Changing a nanobody against a bacterial PRC-barrel protein

The target is a bacterial PRC-barrel domain-containing protein: MDLTNKQLIHLPVVTKSGQSLGKVMRFAVNAETQEVTRYFVKSSVLIPDLFENELVIHRRQVFSLTEKEMIVEDAAVQEQVPQKVQFPFVVRNLRTKNAAFSIGKEM

The starting binder is a nanobody (VHH): QVQLVESGGGLVQSGDSLRLSCTASGRGFGLYSFGWYRQAPGKRRELVADITPRSRTNYADSVKGRFTISRDNTKDTVYLQMNSLKPEDTAVYYCNALKAFSDAEYWGKGTQVTVSS

Predicted starting complex, target first:
Amino acid sequence: MDLTNKQLIHLPVVTKSGQSLGKVMRFAVNAETQEVTRYFVKSSVLIPDLFENELVIHRRQVFSLTEKEMIVEDAAVQEQVPQKVQFPFVVRNLRTKNAAFSIGKEM
Amino acid sequence: QVQLVESGGGLVQSGDSLRLSCTASGRGFGLYSFGWYRQAPGKRRELVADITPRSRTNYADSVKGRFTISRDNTKDTVYLQMNSLKPEDTAVYYCNALKAFSDAEYWGKGTQVTVSS
């Protein structure tokens, strides 16, 4: 089943366990294969160190995608940061483009 | 960040079994999803199998029933048990790691598997 960009943008994103993560804001397409490779989800929860409050969902982490919602795999990220949620805490990094540019800023 | 080292590749005959290992170094092994990809000459790299942090598995149709992916969080190692190998399974096999909810993705250097008839 094909989804249009209008159906995909702002689509709700939830984990298999039912945790709401936010809504799809944009996506990346591999120019050679024309396949969507990643989705960028505006988090409904503030997560420290997350660039622009966006979660990156790789296509492999998508469990199902319908016109009503995207369901993604559950994940825990708190063991390396003393945070207790199953997804990253959101605090927008300073605009200092520090070394981690990859720290929340990728693309 | 994590570094991935594959091992266990080699030359085998059709019908043989082989077990690949992927050892991850770095912190947070349990937070990653892992995958085995393969690339045969002249073909695109394809996902063969993957495993989530909670050990849910997926397989390409071409390997279902013959290959088994597993992970051992105490050894920071992911395995691909390959049974009933066929010549079309010949490829370089790559380990891949994805950190959830981020753009962090890591690749191993690959290990050659060659299946002769």
């Amino acid at each position: 089943m094909d989804l249009t960009n209008k159906q995909l943008i702002h689509l709700p994103v939830v984990t298999k366990s039912g945790q709401s993560l936010g809504k799809v804001m944009r996506f990346a397409v591999n120019a050679e294969t024309q396949e969507v490779t990643r989705y960028f989800v505006k988090s409904s929860v503030l997560i420290p160190d997350l660039f622009e409050n966006e979660l990156v969902i790789h296509r492999r982490q998508v469990f199902s995608l319908t016109e009503k919602e995207m369901i993604v795999e559950d994940a825990a990220v708190q063991e390396q940061v003393p945070q207790k949620v199953q997804f990253p805490f959101v605090v927008r990094n300073l605009r200092t483009k520090n070394a981690a540019f990859s720290i929340g800023k990728e693309m | 960040q994590v570094q991935l080292v594959e091992s266990g590749g080699g030359l085998v005959q059709s019908g043989d079994s082989l077990r690949l290992s992927c050892t991850a170094s770095g912190r947070g092994f349990g937070l990653y999803s892992f995958g085995w990809y393969r690339q045969a000459p002249g073909k695109r790299r394809e996902l063969v199998a993957d495993i989530t942090p909670r050990s849910r598995t997926n397989y390409a149709d071409s390997v279902k029933g013959r290959f088994t992916i597993s992970r051992d969080n105490t050894k920071d190692t992911v395995y691909l048990q390959m049974n009933s190998l066929k010549p079309e399974d010949t490829a370089v096999y790559y380990c891949n790691a994805l950190k959830a909810f981020s753009d962090a993705e890591y690749w191993g250097k690959g290990t050659q598997v060659t299946v002769s008839s």

Residues are numbered sequentially along each chain, not by an antibody scheme. All structures here are models, so every effect on binding is a prediction rather than a measurement.

The site includes a target strand running from L55 to H58, the helical residues R60 and Q61, and a loop from E73 to V81. Target R60 is surrounded by the binder's Y37, L47, D50, N96 and L98. The binder's CDR3 pairs its backbone with target V56, while CDR2 meets the acidic target residues E73 and D74. Each variant is built from and compared with the reference, meaning the best design so far.

The first variant combines Y32->F in CDR1 with L98->K in CDR3. Its predicted affinity is far lower than that of the reference. Binder Y32 has no lasting contact with the target, whereas L98 rests against target H58 and R60. The variant cannot be placed reliably on the target, and this pair alone cannot tell us which change is responsible.

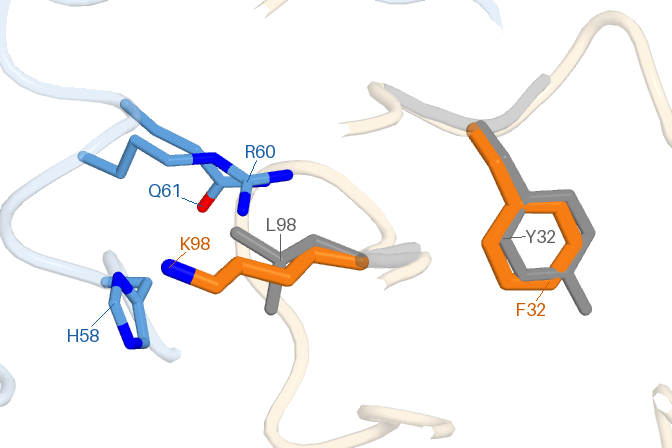
Y32->F and L98->K overlaid on the reference pose near target H58, R60 and Q61, with old side chains gray, new ones orange and target residues blue. These views use one predicted model apiece and draw its polar contacts as dashes; the text goes by what most predictions agree on, which may be fewer bonds.

L98->K alone likely makes a far looser binder. Again no dependable complex emerges, so the lysine is enough to do the damage. It replaces a nonpolar contact with a charge beside target H58 and R60, which probably suits that close-packed spot poorly.

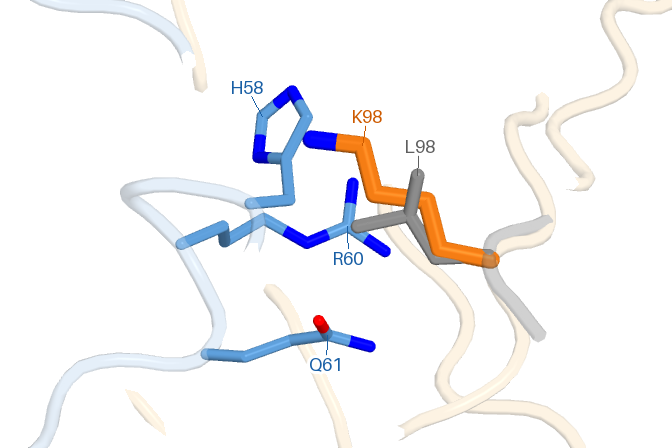
L98->K overlaid on the reference pose, with target H58, R60 and Q61.

What G35->S and S102->N do together is reduce predicted binding. Binder G35 only grazes target R60, and S102 pairs its backbone with target V56. Either larger side chain might disturb its surroundings, but the variant's placement is too uncertain to say.

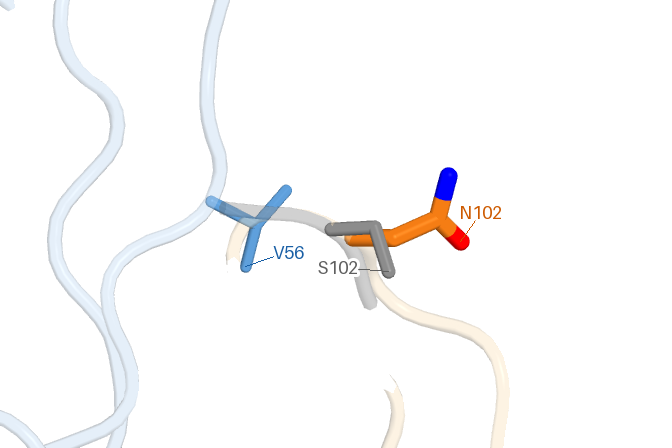
S102->N beside target V56.

With D103->N in CDR3, the binder is predicted to hold the target about as tightly as before. The salt bridge to target R38 becomes a hydrogen bond, and contact with target V56 survives a shift in pose. A negative charge therefore seems dispensable here. The starting design remains the reference.

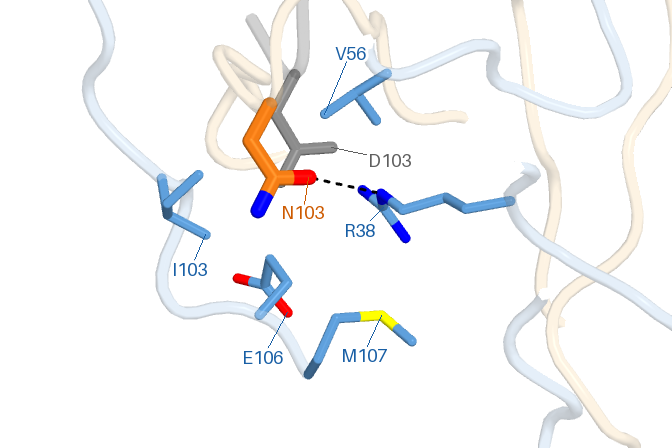
D103->N with target R38, V56 and nearby residues.

The F101->Y variant has a higher predicted affinity than the reference. This CDR3 ring lies among target L21, L55, I57 and A75, with its backbone bonded to target V56. Tyrosine keeps all of that, exchanges target F87 for V81 as the pose shifts, and adds hydrogen bonds to the backbone of target E73 and A75. The hydroxyl plausibly satisfies the polar rim of an otherwise hydrophobic pocket. This variant becomes the reference.

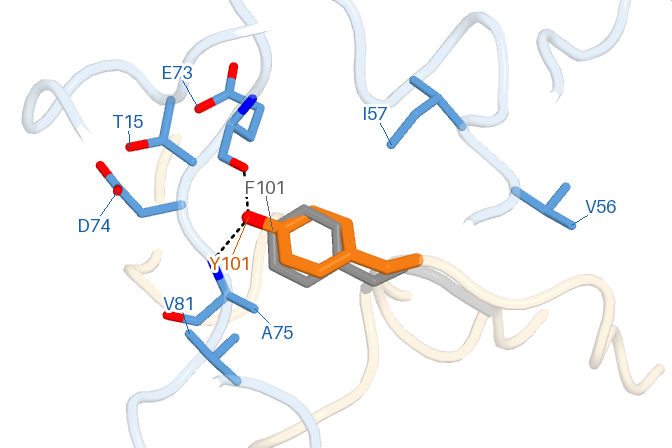
F101->Y among target V56, I57, E73, A75 and V81.

F34->W with L98->E likely makes the binder far looser. Binder F34, in CDR1, only brushes target R60, while L98 lies against both R60 and H58. Glutamate might seem a natural partner for an arginine, yet the variant finds no convincing position. That fits a need for nonpolar contact at binder position 98, although the bulky tryptophan may also be at fault.

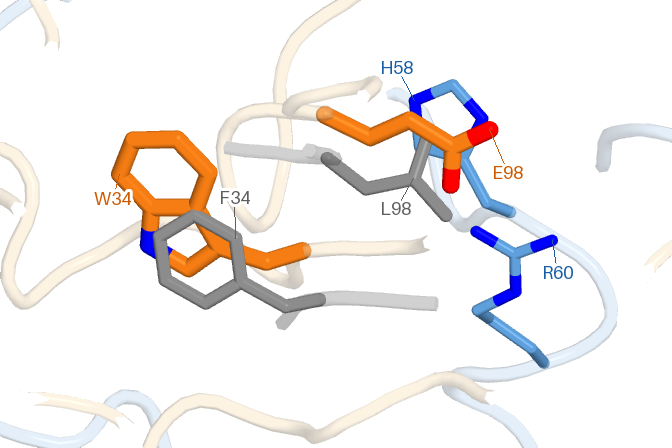
F34->W and L98->E near target H58 and R60.

The effect of R56->N with N96->L is to cut predicted binding sharply. Binder R56, in CDR2, forms a salt bridge with target E73 and leans on target F63, while N96 in CDR3 hydrogen-bonds to target R60. Asparagine lacks arginine's charge and reach, and leucine's side chain cannot hydrogen-bond. With no trustworthy pose, the separate costs are unknown.

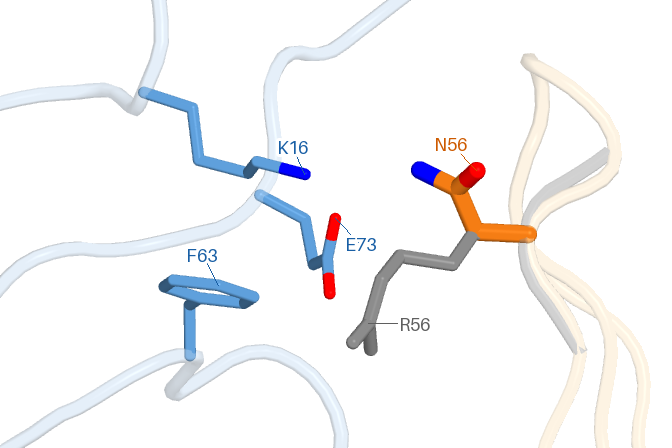
R56->N overlaid on the reference pose, with target K16, F63 and E73.

With A100->Y in CDR3, the binder is expected to hold the target more loosely. Alanine touches only target A75, and tyrosine extends to target Q61, E73 and D74 as well. However, binder Y101 loses its hydrogen bonds to the backbone of target E73 and A75, and binder D50 loses a salt bridge it makes with target R60 in this reference. Those losses apparently outweigh the added surface, and alanine stays.

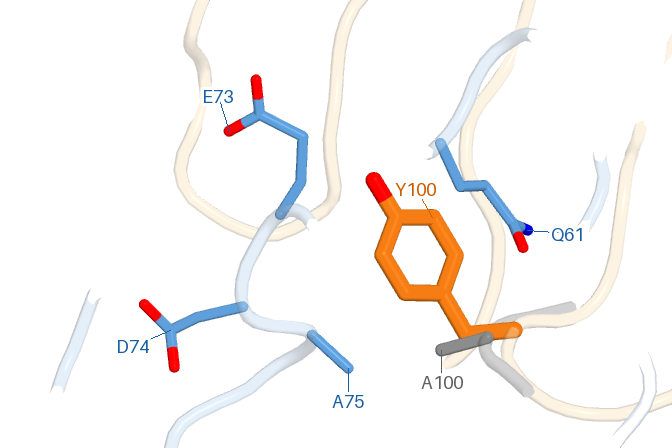
A100->Y against target Q61, E73, D74 and A75.

The variant carrying R27->F and T52->R has a lower predicted affinity. Binder position 27 makes no persistent target contact with either side chain. In CDR2, T52 touches target E73, and arginine adds a salt bridge to it and a hydrogen bond to the backbone of target R60. But the pose moves and the bridge from binder D50 to target R60 breaks. The rearrangement may cost more than the new bonds return, though the phenylalanine could contribute too.

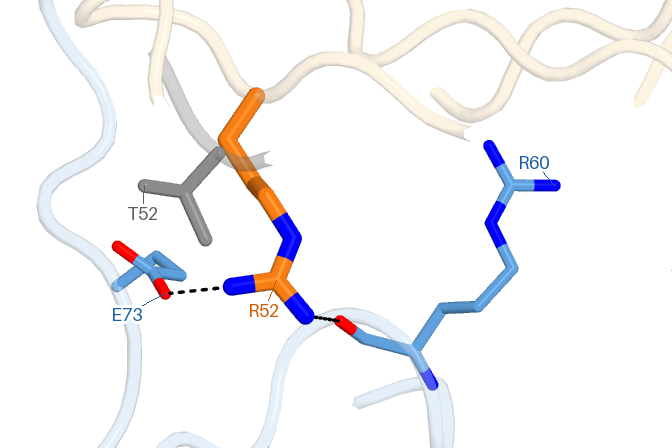
T52->R with target R60 and E73.

D103->M with A104->L, both in CDR3, likely makes a tighter binder. Methionine gives up the salt bridge to target R38 and lies along R38 and V56, while position 104 stays clear of the target. In the shifted pose, binder L31 reaches target Q78, binder S33 hydrogen-bonds to target R60, and binder R54 touches target V77. Salt bridges from binder D50 to target R60 and binder R54 to target D74 are lost. Nonpolar contact with the arginine's stem may help, as may the new seating, but neither change can be credited alone. Both enter the reference.

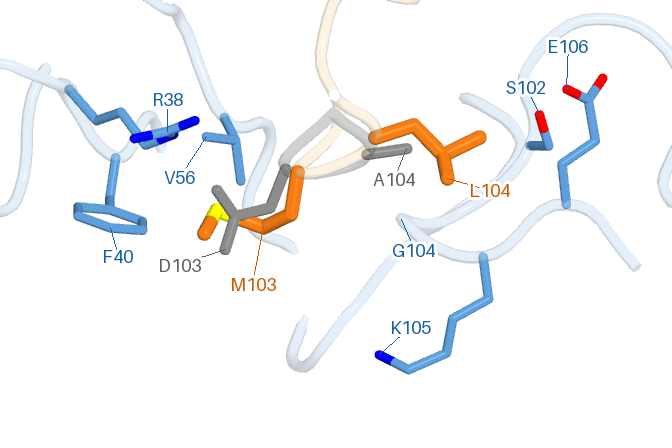
D103->M and A104->L near target R38, F40 and V56.

What A100->Y does on this new reference is boost predicted binding. Tyrosine again spreads from target A75 onto Q61, E73 and D74. The backbone of binder S33 gains a hydrogen bond to target R60, and binder Y101 gains contact with target V81. In exchange, Y101 loses its bond to target E73, binder S102 its pairing with target V56, and binder R54 its contact with target V77.

The same change that hurt earlier thus helps here, perhaps because the binder now sits differently and has no D50 salt bridge left to lose. Y100 is carried forward.

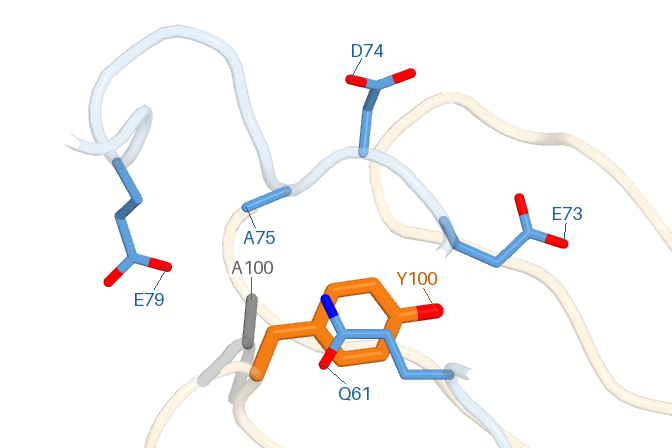
A100->Y with target Q61, E73, D74, A75 and E79.

With R56->T and L98->K, the binder is predicted to hold the target far more loosely. Threonine takes binder R56 away from the like charge of target K16, but cannot reproduce its salt bridge with target E73. No reliable complex forms in the model. Since the lysine was already very damaging alone, this says little about the threonine.

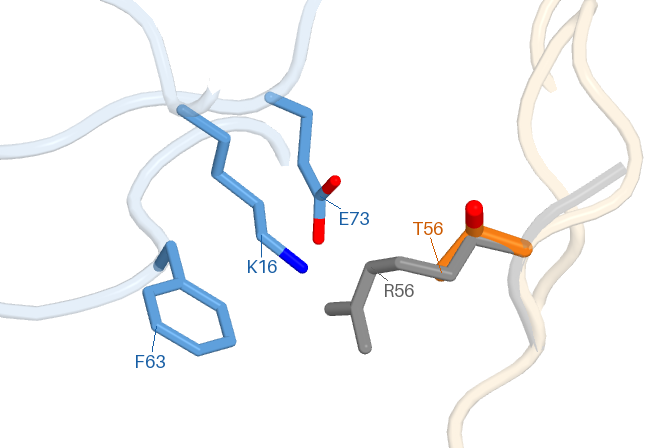
R56->T overlaid on the reference pose, with target K16, F63 and E73.

The predicted affinity of the S33->L variant is far lower. This CDR1 serine hydrogen-bonds to target R60 through both side chain and backbone, whereas leucine merely presses against R60 and H58. The binder shifts, pulling its L47 off target R60 and its L31 off target Q78. Salt bridges gained from binder R44 to target E32 and binder D50 to target R60 do not compensate. The position appears to need a small polar residue.

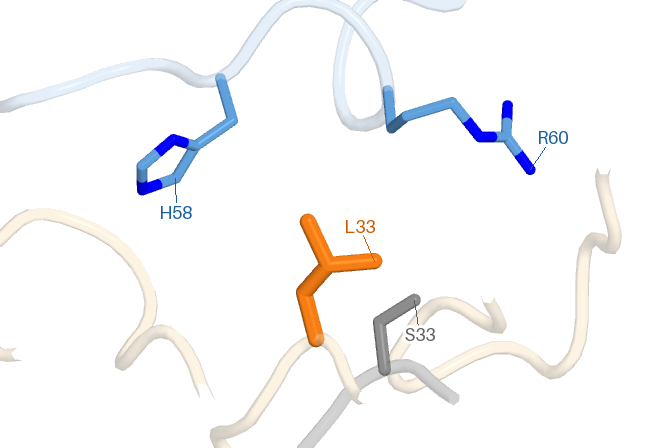
S33->L beside target H58 and R60.

Y100->L likely makes the binder looser. Leucine keeps contact with target Q61, D74 and A75 but no longer reaches E73. The pose shifts, and binder S33 trades its bonds to target R60 for one to Q61. Despite new backbone bonds from binder G30 to target A76 and binder F34 to target R60, the longer aromatic side chain seems to seat the binder better.

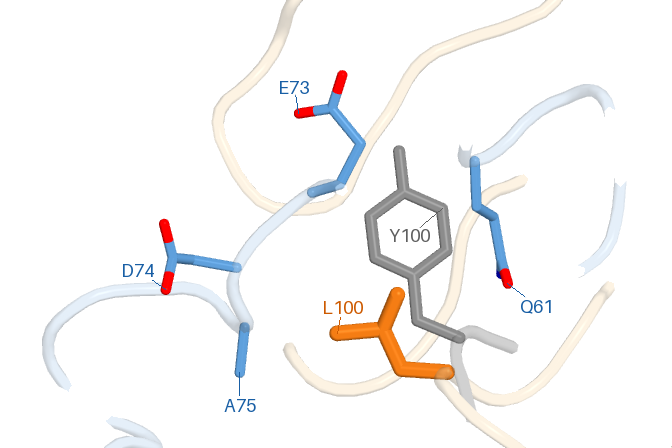
Y100->L with target Q61, E73, D74 and A75.

L31->K in CDR1 leaves predicted binding about as it was. Leucine touches target Q78 and E79, and lysine touches only E79, without forming a salt bridge. Opposite charges that are merely close need not add anything, and the reference keeps leucine.

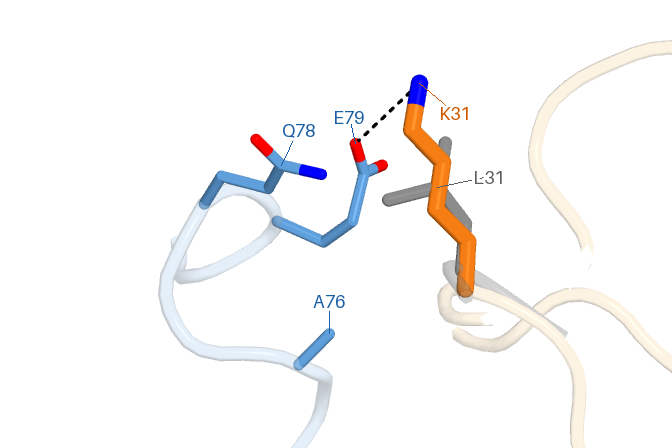
L31->K near target A76, Q78 and E79.

With K99->A in CDR3, the binder is expected to hold the target far more loosely. Lysine forms a salt bridge with target E79, while alanine offers only a backbone hydrogen bond to target Q61. As the pose shifts, binder L31 moves from target E79 to A76, binder T52 leaves target E73, and binder S33 loses its backbone bond to target R60. Binder Y101 regains its bond to target E73, but the missing salt bridge probably matters more as an anchor on this loop.

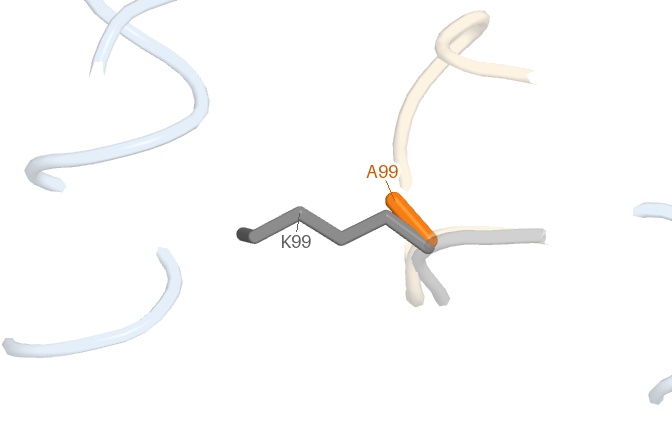
K99->A with the old binder overlaid on the new pose, and no target residue near enough to draw.

The L98->P variant has a lower predicted affinity. Proline preserves contact with target H58 and R60, and its backbone hydrogen-bonds to target Q61. However, the pose shifts: binder Y32 takes over target E79, binder L31 slides to target A76, and binder S33 loses its backbone bond to target R60. Staying nonpolar may explain why proline costs less than lysine, while its rigid ring probably reshapes CDR3.

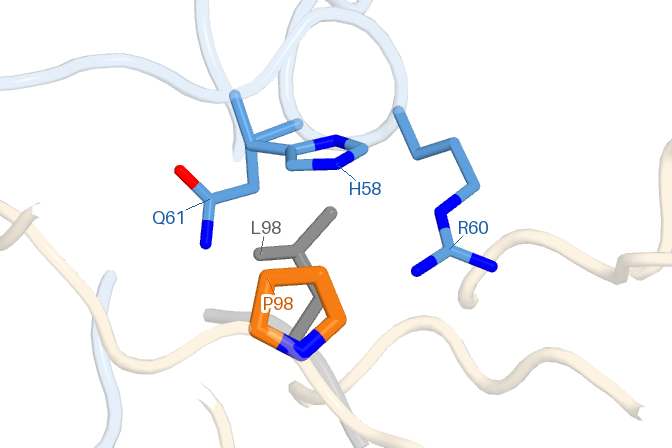
L98->P with the old binder overlaid on the new pose, beside target H58, R60 and Q61.

The best design overall carries A100->Y, F101->Y, D103->M and A104->L. It is predicted to bind far better than the start, with a confidently modeled interface. Its sequence is: QVQLVESGGGLVQSGDSLRLSCTASGRGFGLYSFGWYRQAPGKRRELVADITPRSRTNYADSVKGRFTISRDNTKDTVYLQMNSLKPEDTAVYYCNALKYYSMLEYWGKGTQVTVSS

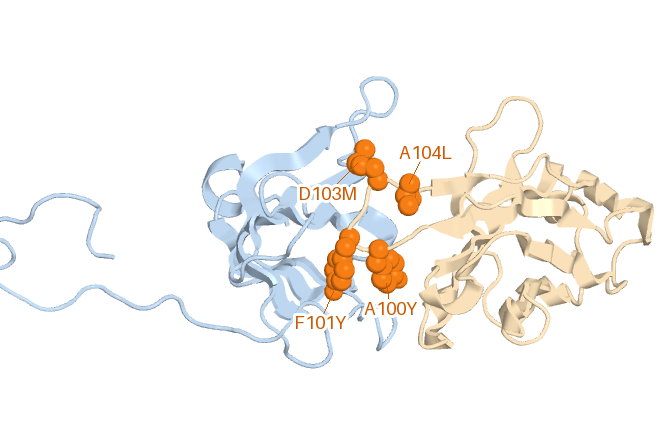
The final complex, with the target pale blue, the binder pale orange and the side chains that differ from the start as orange spheres.

The predictions favor a binder that encloses target R60 with both polar and nonpolar groups. Binder S33, Y37 and N96 supply hydrogen bonds, while L47 and L98 supply nonpolar contact. They favor tyrosine at binder position 101, filling the pocket of target L21, L55, I57 and A75 and pairing its backbone with target V56. Tyrosine also suits position 100, against the target's E73 to A75 stretch, but only once M103 and L104 are present. Position 103 needs no negative charge to face target R38.

On the target's acidic loop, the models favor keeping binder K99 opposite E79. Binder R56 opposite target E73 also looks worth keeping, though it is never changed alone, while position 31 accepts leucine or lysine. The predictions argue against charge or proline at binder position 98, a bulky nonpolar residue at 33, and alanine at 99. They also caution against judging a change by its new contacts alone, since it can reseat the binder and undo more valuable ones elsewhere.